Student: The target is the multi-domain CbiJ/CobK/CbiD precorrin-6x reductase from Bacteroidales, possibly just one domain of it: MALLHPDVPLTVTVSVPGGEEIAARTFNPRLGIVGGISIVGVSGIIKPFSKDSFVGSIRKCMQVAVASGAERVVINSGAKSERFVRAIYPELPPQAFVEYGNYIGDTISIAAELGVARLTLGVMIGKAVKLAAGRLDTHSRQATMDKDFIASMLAEAGCTAGVISAARGITLARELWTIVPQERLGDFCRVVISHCMDYCRPLLPDGELTVLLIDESGRCFSA

The starting minibinder has 92 residues: MEFVITILGYPVRVEVEIRLERNEGGELYWEVTIYAYVYENEEDLERDEPPYIIIAEEPYDPDDDDADDVKKEAAKLLARVLAVLYELLRGR

This is the structural model for those sequences.
Amino acid sequence: MALLHPDVPLTVTVSVPGGEEIAARTFNPRLGIVGGISIVGVSGIIKPFSKDSFVGSIRKCMQVAVASGAERVVINSGAKSERFVRAIYPELPPQAFVEYGNYIGDTISIAAELGVARLTLGVMIGKAVKLAAGRLDTHSRQATMDKDFIASMLAEAGCTAGVISAARGITLARELWTIVPQERLGDFCRVVISHCMDYCRPLLPDGELTVLLIDESGRCFSA
Amino acid sequence: MEFVITILGYPVRVEVEIRLERNEGGELYWEVTIYAYVYENEEDLERDEPPYIIIAEEPYDPDDDDADDVKKEAAKLLARVLAVLYELLRGR
Repeated sequence: MALLHPDVPLTVTVSVPGGEEIAARTFNPRLGIVGGISIVGVSGIIKPFSKDSFVGSIRKCMQVAVASGAERVVINSGAKSERFVRAIYPELPPQAFVEYGNYIGDTISIAAELGVARLTLGVMIGKAVKLAAGRLDTHSRQATMDKDFIASMLAEAGCTAGVISAARGITLARELWTIVPQERLGDFCRVVISHCMDYCRPLLPDGELTVLLIDESGRCFSA
Repeated sequence: MEFVITILGYPVRVEVEIRLERNEGGELYWEVTIYAYVYENEEDLERDEPPYIIIAEEPYDPDDDDADDVKKEAAKLLARVLAVLYELLRGR
């Protein structure tokens, strides 16, 4: 868990208006955080992390992956997709898996710089539709779904106007797994992957890039 | 979540917060915030002297991360904070 390996399980409560809760109440945000949050920029406050610092951490992880001697490096967004890509490549050492978080473009560029010959990009639908629209930085605070572009991909995949209309009403990209009919799903996934590849391929000109689009159950699609 | 640890002799109070927030487009995202309050010594902690405050926050996509997944992401972010703290305090 942590570098110091505290033997305390990380118990976290998150409150969602009108929804499921995961506990963050033990930290009591109304009592413990009010004064600390509003004083950013006062003497003694340090914000050590930037995009550059996270990308630097990705570089260190990629260097370890290359040093491991694995035949392939696999990159994924986070904990959920990590479970899925590890199941797809069970023989790869743990070091061969590198988390890109929000920084798909920077991660691929680093892999290219370090001479990675075979790279697998594991991506779930939320980041996939943003990447397909050209977003190499999918920072969730800032990057939003382009529903017009999603509609264009559905049309490209041969989906009906009814399917396209339904897709315009989504609030989470994972709804597309239900909205796209089974007979069109393969074509839609290929369209999404093709667009993702168009933006990612130039970043790895001398290596083999594989894009895996992963659904909610860990089923993957490739082109 | 809140706890106190000691790094290189410095008491550090840590708070971990996970919230659902909305971006400009109204889309939900997870916001993980780590606060680390670094005190010069135990007496300063007990007297609530002004600490150095380290703040780290990172958003996570609900399409990528379920509630249990974001807890794992919070643990990873905490590990990065602790590594930075170790380096900062070692340099003193």

Where does it sit?

Tutor: It pairs with a target strand at Ile46, covers Phe49 and Phe54, and reaches a basic region including Lys80, Arg83 and Arg174. All structures and binding outcomes here are predictions, with no measurements behind them.

Student: What does arginine in place of the binder's Lys71, a helix residue without steady target contact, do to binding?

Tutor: Predicted binding is essentially unchanged. The pose shifts, but arginine keeps the charge and finds no steady partner either. The starting design stays.

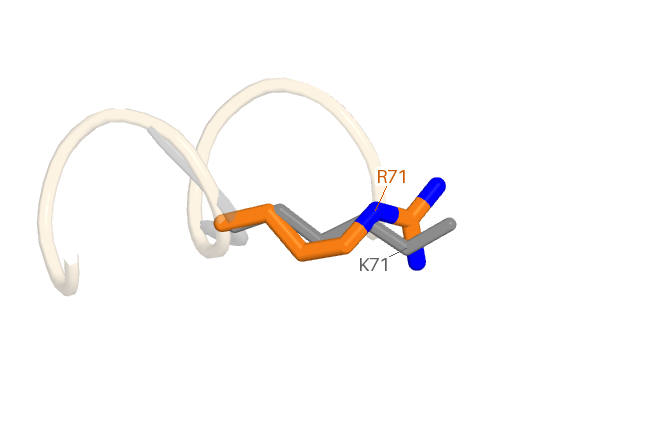
Arginine in place of Lys71, with no target residue near enough to draw; close-ups show old side chains gray, new ones orange and target residues blue. Here and below, any dashes link polar atoms that lie close in one sampled model; a bond that most other predictions lack is treated as absent in the text.

Student: The binder's loop residue Asp66 forms salt bridges with target Lys80 and Arg174. With glycine in its place, is binding preserved, improved or reduced?

Tutor: Greatly reduced, the predictions say. Glycine only grazes Lys80, and losing both bridges probably unsettles the loop.

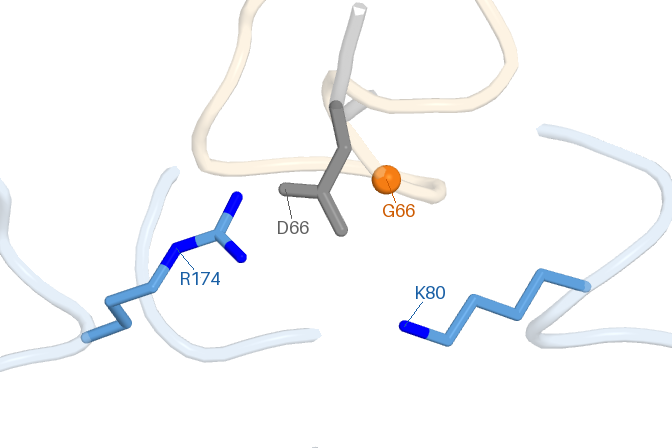
Glycine in place of Asp66, with target Lys80 and Arg174.

Student: Binder Asp64 hydrogen-bonds to target Ser77 and bridges to Lys127, while Leu77 rests against target Phe49 and Phe54. Do threonine in place of Asp64 and asparagine in place of Leu77 leave binding intact?

Tutor: No, predicted binding is badly impaired, and no reliable pose emerges. Either the lost charge or a polar group beside aromatic rings could be responsible.

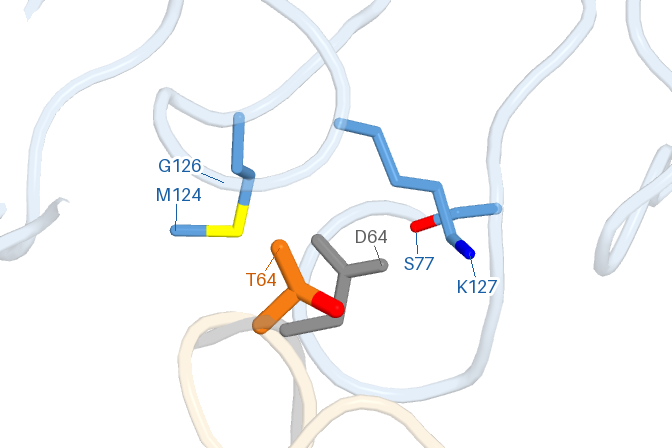
Threonine in place of Asp64, with target Ser77 and Lys127.

Student: The binder's helix residue Lys72 touches target Ala79, close to Arg83. Does glutamate in its place make a better binder?

Tutor: Yes, in the predictions. Glutamate keeps the Ala79 contact and bridges to Arg83, so turning repulsion into attraction likely explains the gain. This becomes the best design so far.

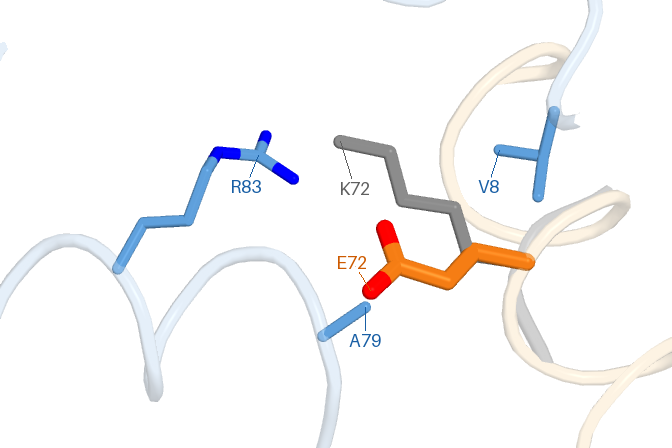
Glutamate in place of Lys72, with target Ala79 and Arg83.

Student: Its neighbour Glu73 hydrogen-bonds to the target's Ala79 backbone, near Glu99. Do leucine in place of Glu72 and isoleucine in place of Glu73 hurt binding?

Tutor: Yes, predicted binding suffers severely, with no dependable pose. Hydrocarbon side chains can make neither the Arg83 bridge nor that hydrogen bond, though the two effects cannot be separated.

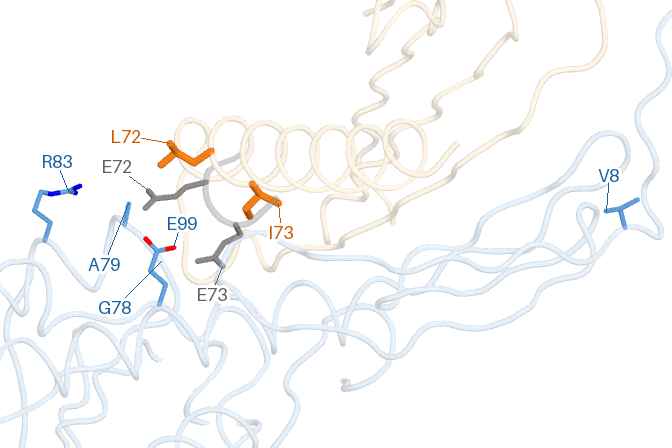
Leucine and isoleucine in place of Glu72 and Glu73, with target Ala79, Arg83 and Glu99.

Student: Binder Lys71 now brushes target Leu10. What does glutamate in its place do?

Tutor: It sharply impairs predicted binding. Glutamate has no steady partner, and in the shifted pose binder Asp63 loses its bond to target Arg174's backbone. The charge reversal may act indirectly.

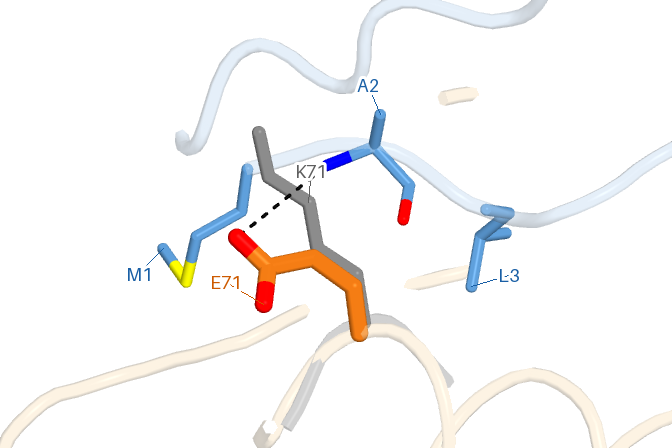
Glutamate in place of Lys71, with target Met1, Ala2 and Leu3.

Student: That loop residue, Asp63, lies against target Gly126, Leu172 and Ala173, bonds to the Ala173 and Arg174 backbones, and bridges to Arg174. How does binding fare with lysine in its place?

Tutor: It is predicted to fall steeply, and no convincing pose appears. Lysine is probably too long here and repelled by Arg174.

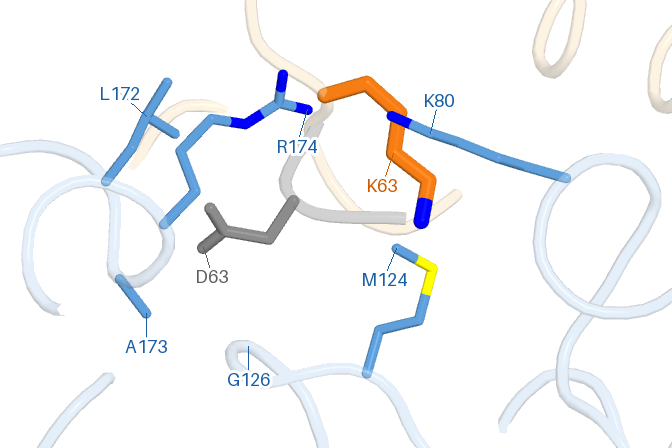
Lysine in place of Asp63, with target Gly126, Leu172, Ala173 and Arg174.

Student: Binder Glu57 grazes target Lys47 and Arg141, and Asp65 grazes Ala79, Lys80 and Arg174. Does binding survive glutamine in place of Glu57 and glutamate in place of Asp65?

Tutor: No, it is predicted to be far weaker, in a different pose. Gln57 makes only faint contacts, while Glu65 reaches target Lys80, Met124 and Gly126. These contacts don't explain the loss or single out either mutation.

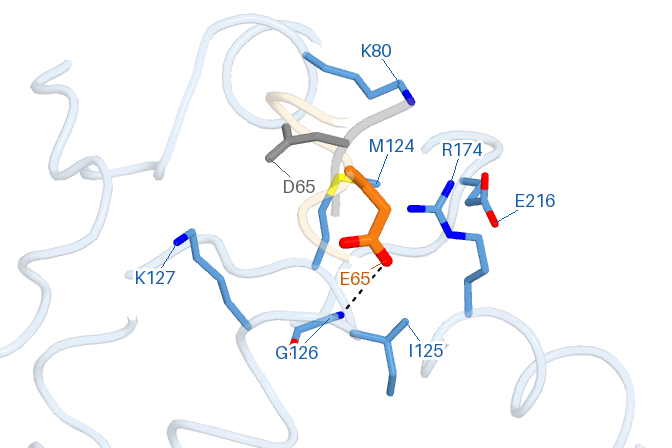
Glutamate in place of Asp65, with target Lys80, Met124 and Gly126.

Student: The binder's strand residue Tyr10 has no steady target contact. Does arginine in its place make a better binder?

Tutor: No, it is predicted to be no different. Arginine finds no lasting partner either, and is not kept.

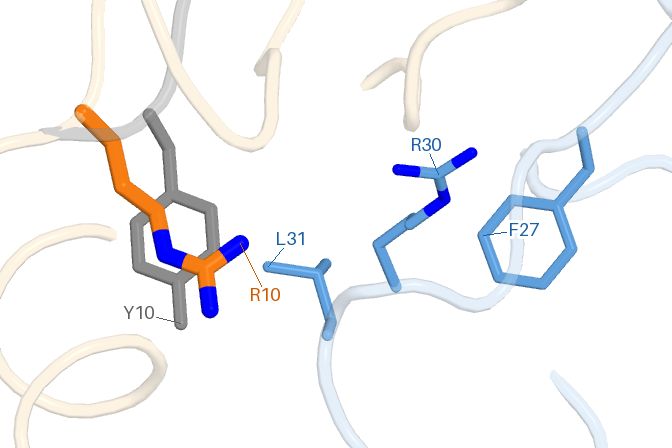
Arginine in place of Tyr10, with target Phe27, Arg30 and Leu31.

Student: Binder Ile55 pairs its backbone with target Ile46 and touches Ile45 and Lys47. Does valine in its place hurt binding?

Tutor: No, predicted binding is about the same. Valine loses the side-chain packing but retains the backbone bond, which may matter more. Isoleucine stays.

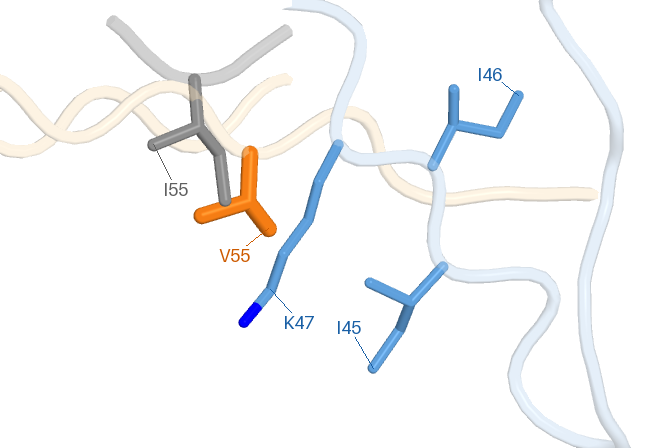
Valine in place of Ile55, with target Ile45, Ile46 and Lys47.

Student: On that strand, binder Tyr52 skims target Val40, Gly41 and Gly44. What does glutamate in its place do?

Tutor: It enhances predicted binding, giving a new best design so far. Glutamate only brushes target Ile45, but the strand pairing slides: binder Ile55 now bonds to Phe49, and binder Glu58 to Asn102 and Tyr103. The gain probably comes from that rearrangement.

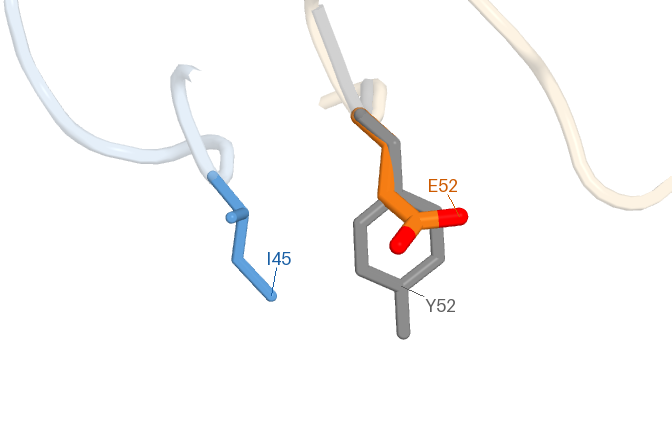
Glutamate in place of Tyr52, with target Ile45.

Student: In this design, Lys71 has no steady target contact. With glutamate in its place, is binding preserved, improved or reduced?

Tutor: Greatly reduced in the predictions, with a different pose. Glutamate has no steady partner, so direct contacts offer no explanation.

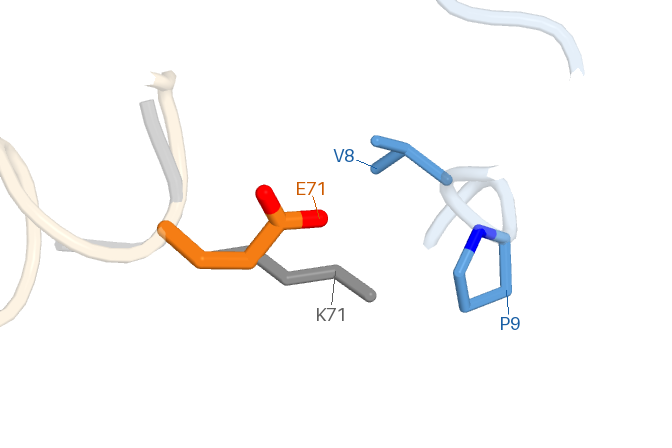
Glutamate in place of Lys71, with target Val8 and Pro9.

Student: The binder's strand residue Thr33 lacks steady target contact, and its helix residue Val84 touches target Phe49. Do asparagine in place of Thr33 and phenylalanine in place of Val84 leave binding intact?

Tutor: Yes, and predicted binding improves, so both enter the best design so far. Phe84 touches target Phe49 and Ser53, while Asn33 has no steady partner. Broader packing is a plausible cause, but neither mutation is tested alone.

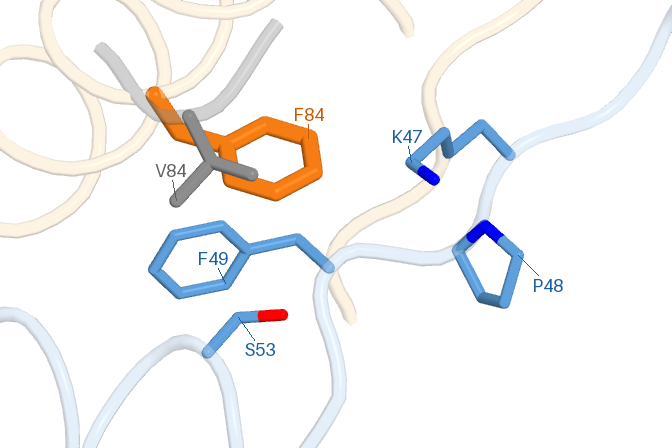
Phenylalanine in place of Val84, with target Phe49 and Ser53.

Student: Binder Pro62 makes a backbone hydrogen bond to target Arg174, and Lys71 still lacks a partner. Do valine in place of Pro62 and glutamate in place of Lys71 make a better binder?

Tutor: No, a worse one is predicted. Val62 loses that bond, Glu71 touches target Pro29, and binder Asp64 lets go of Ser77 and Lys127. Given glutamate's earlier results, valine cannot simply take the blame.

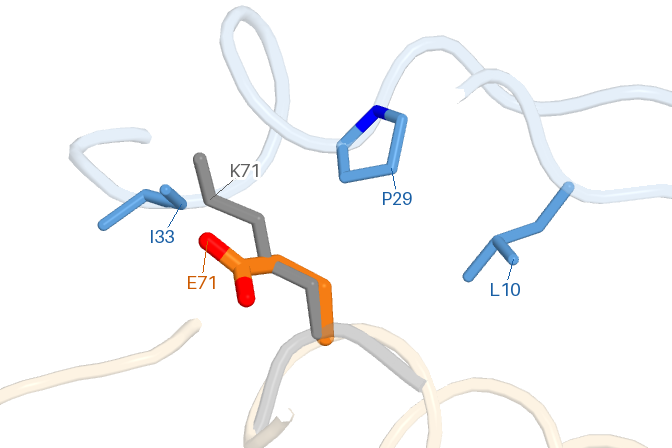
Glutamate in place of Lys71, with target Leu10, Pro29 and Ile33.

Student: The binder's helix residue Asp69 touches target Lys80 and bridges to Arg83. Does tyrosine in its place hurt binding?

Tutor: Yes, heavily, according to the predictions. Tyrosine lies against target Gly78 and Ala79 instead, and the strand pairing slips. That packing apparently cannot replace the salt bridge.

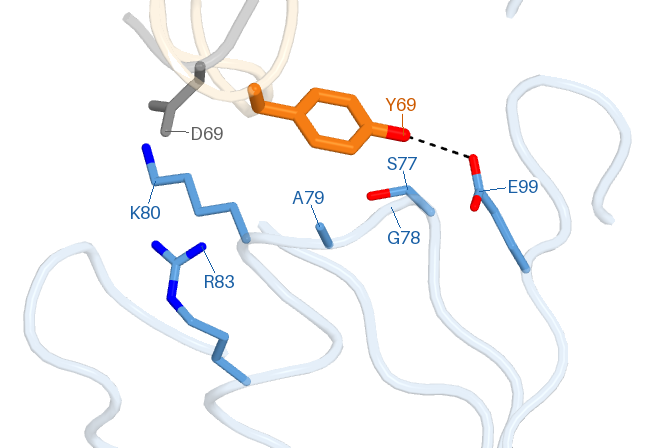
Tyrosine in place of Asp69, with target Gly78, Ala79, Lys80 and Arg83.

Student: The binder's loop residue Gly25 grazes target Thr144, and helix residue Asp68 has no steady contact. What does alanine in place of each do?

Tutor: It greatly impairs predicted binding and changes the pose. Neither alanine holds a target contact, which leaves the loss unexplained, though the binder's own shape might be affected.

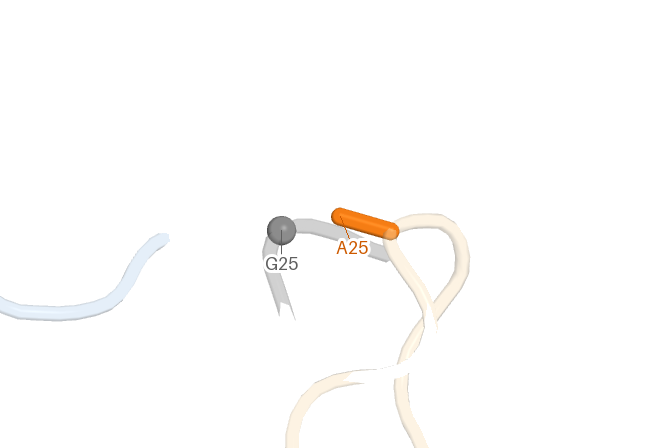
Alanine in place of Gly25, with no target residue near enough to draw.

Student: Binder Asp63 still touches target Gly126, Leu172 and Ala173 and bonds to the Ala173 and Arg174 backbones. What happens to binding with asparagine in its place?

Tutor: Predicted binding is reduced. Asparagine keeps Leu172 and Ala173 but loses Gly126 and the Arg174 bond. Since it is about aspartate's size, the negative charge likely matters, which also fits the lysine variant.

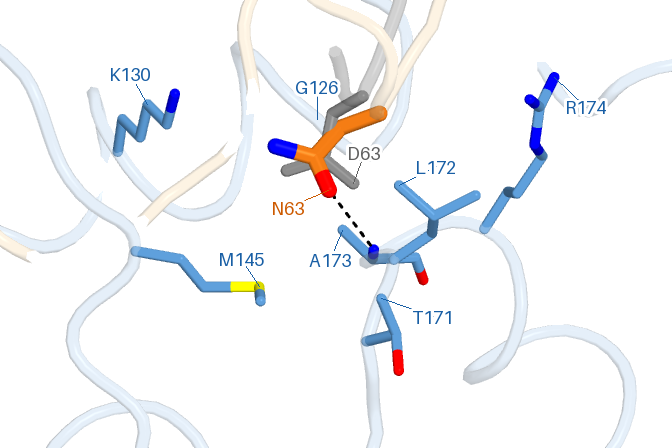
Asparagine in place of Asp63, with target Gly126, Leu172, Ala173 and Arg174.

Student: Binder Glu17 has no steady contact, and Lys76 bridges to target Glu82 and Glu99. Do asparagine in place of Glu17 and arginine in place of Lys76 leave binding intact?

Tutor: Yes, predicted binding is essentially untouched. Asn17 has no steady partner, while Arg76 keeps both bridges and adds target Ala79, suggesting either positive side chain serves. Neither mutation is kept.

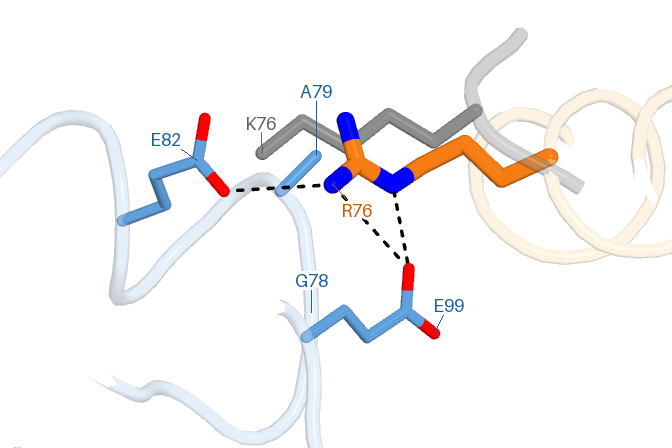
Arginine in place of Lys76, with target Ala79, Glu82 and Glu99.

Student: Which design is best overall?

Tutor: The one carrying Asn33, Glu52, Glu72 and Phe84, predicted to bind far better than the start: MEFVITILGYPVRVEVEIRLERNEGGELYWEVNIYAYVYENEEDLERDEPPEIIIAEEPYDPDDDDADDVKEEAAKLLARVLAFLYELLRGR

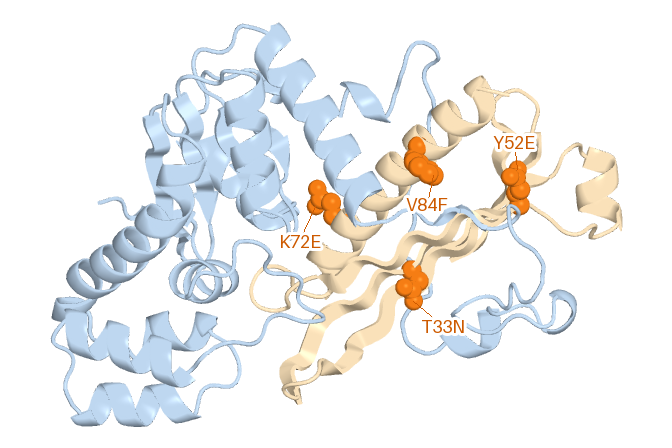
The final complex, with the target pale blue, the binder pale orange and mutated side chains as orange spheres.

Student: What does this target want from a binder?

Tutor: The predictions favor acidic side chains facing its basic region: Asp63 by target Arg174, Asp69 and Glu72 by Arg83, and Asp66 retained in the loop. Binder position 76 suits a positive charge, facing target Glu82 and Glu99.

They also favor backbone pairing through binder positions 53 and 55, with glutamate at 52, and hydrophobic Leu77, Val81 and Phe84 over target Phe49 and Phe54, although those three are not tested individually.

Avoid stripping those acidic charges or putting glutamate at binder position 71, where lysine and arginine fare alike. Even a residue without steady target contact can matter to predicted binding.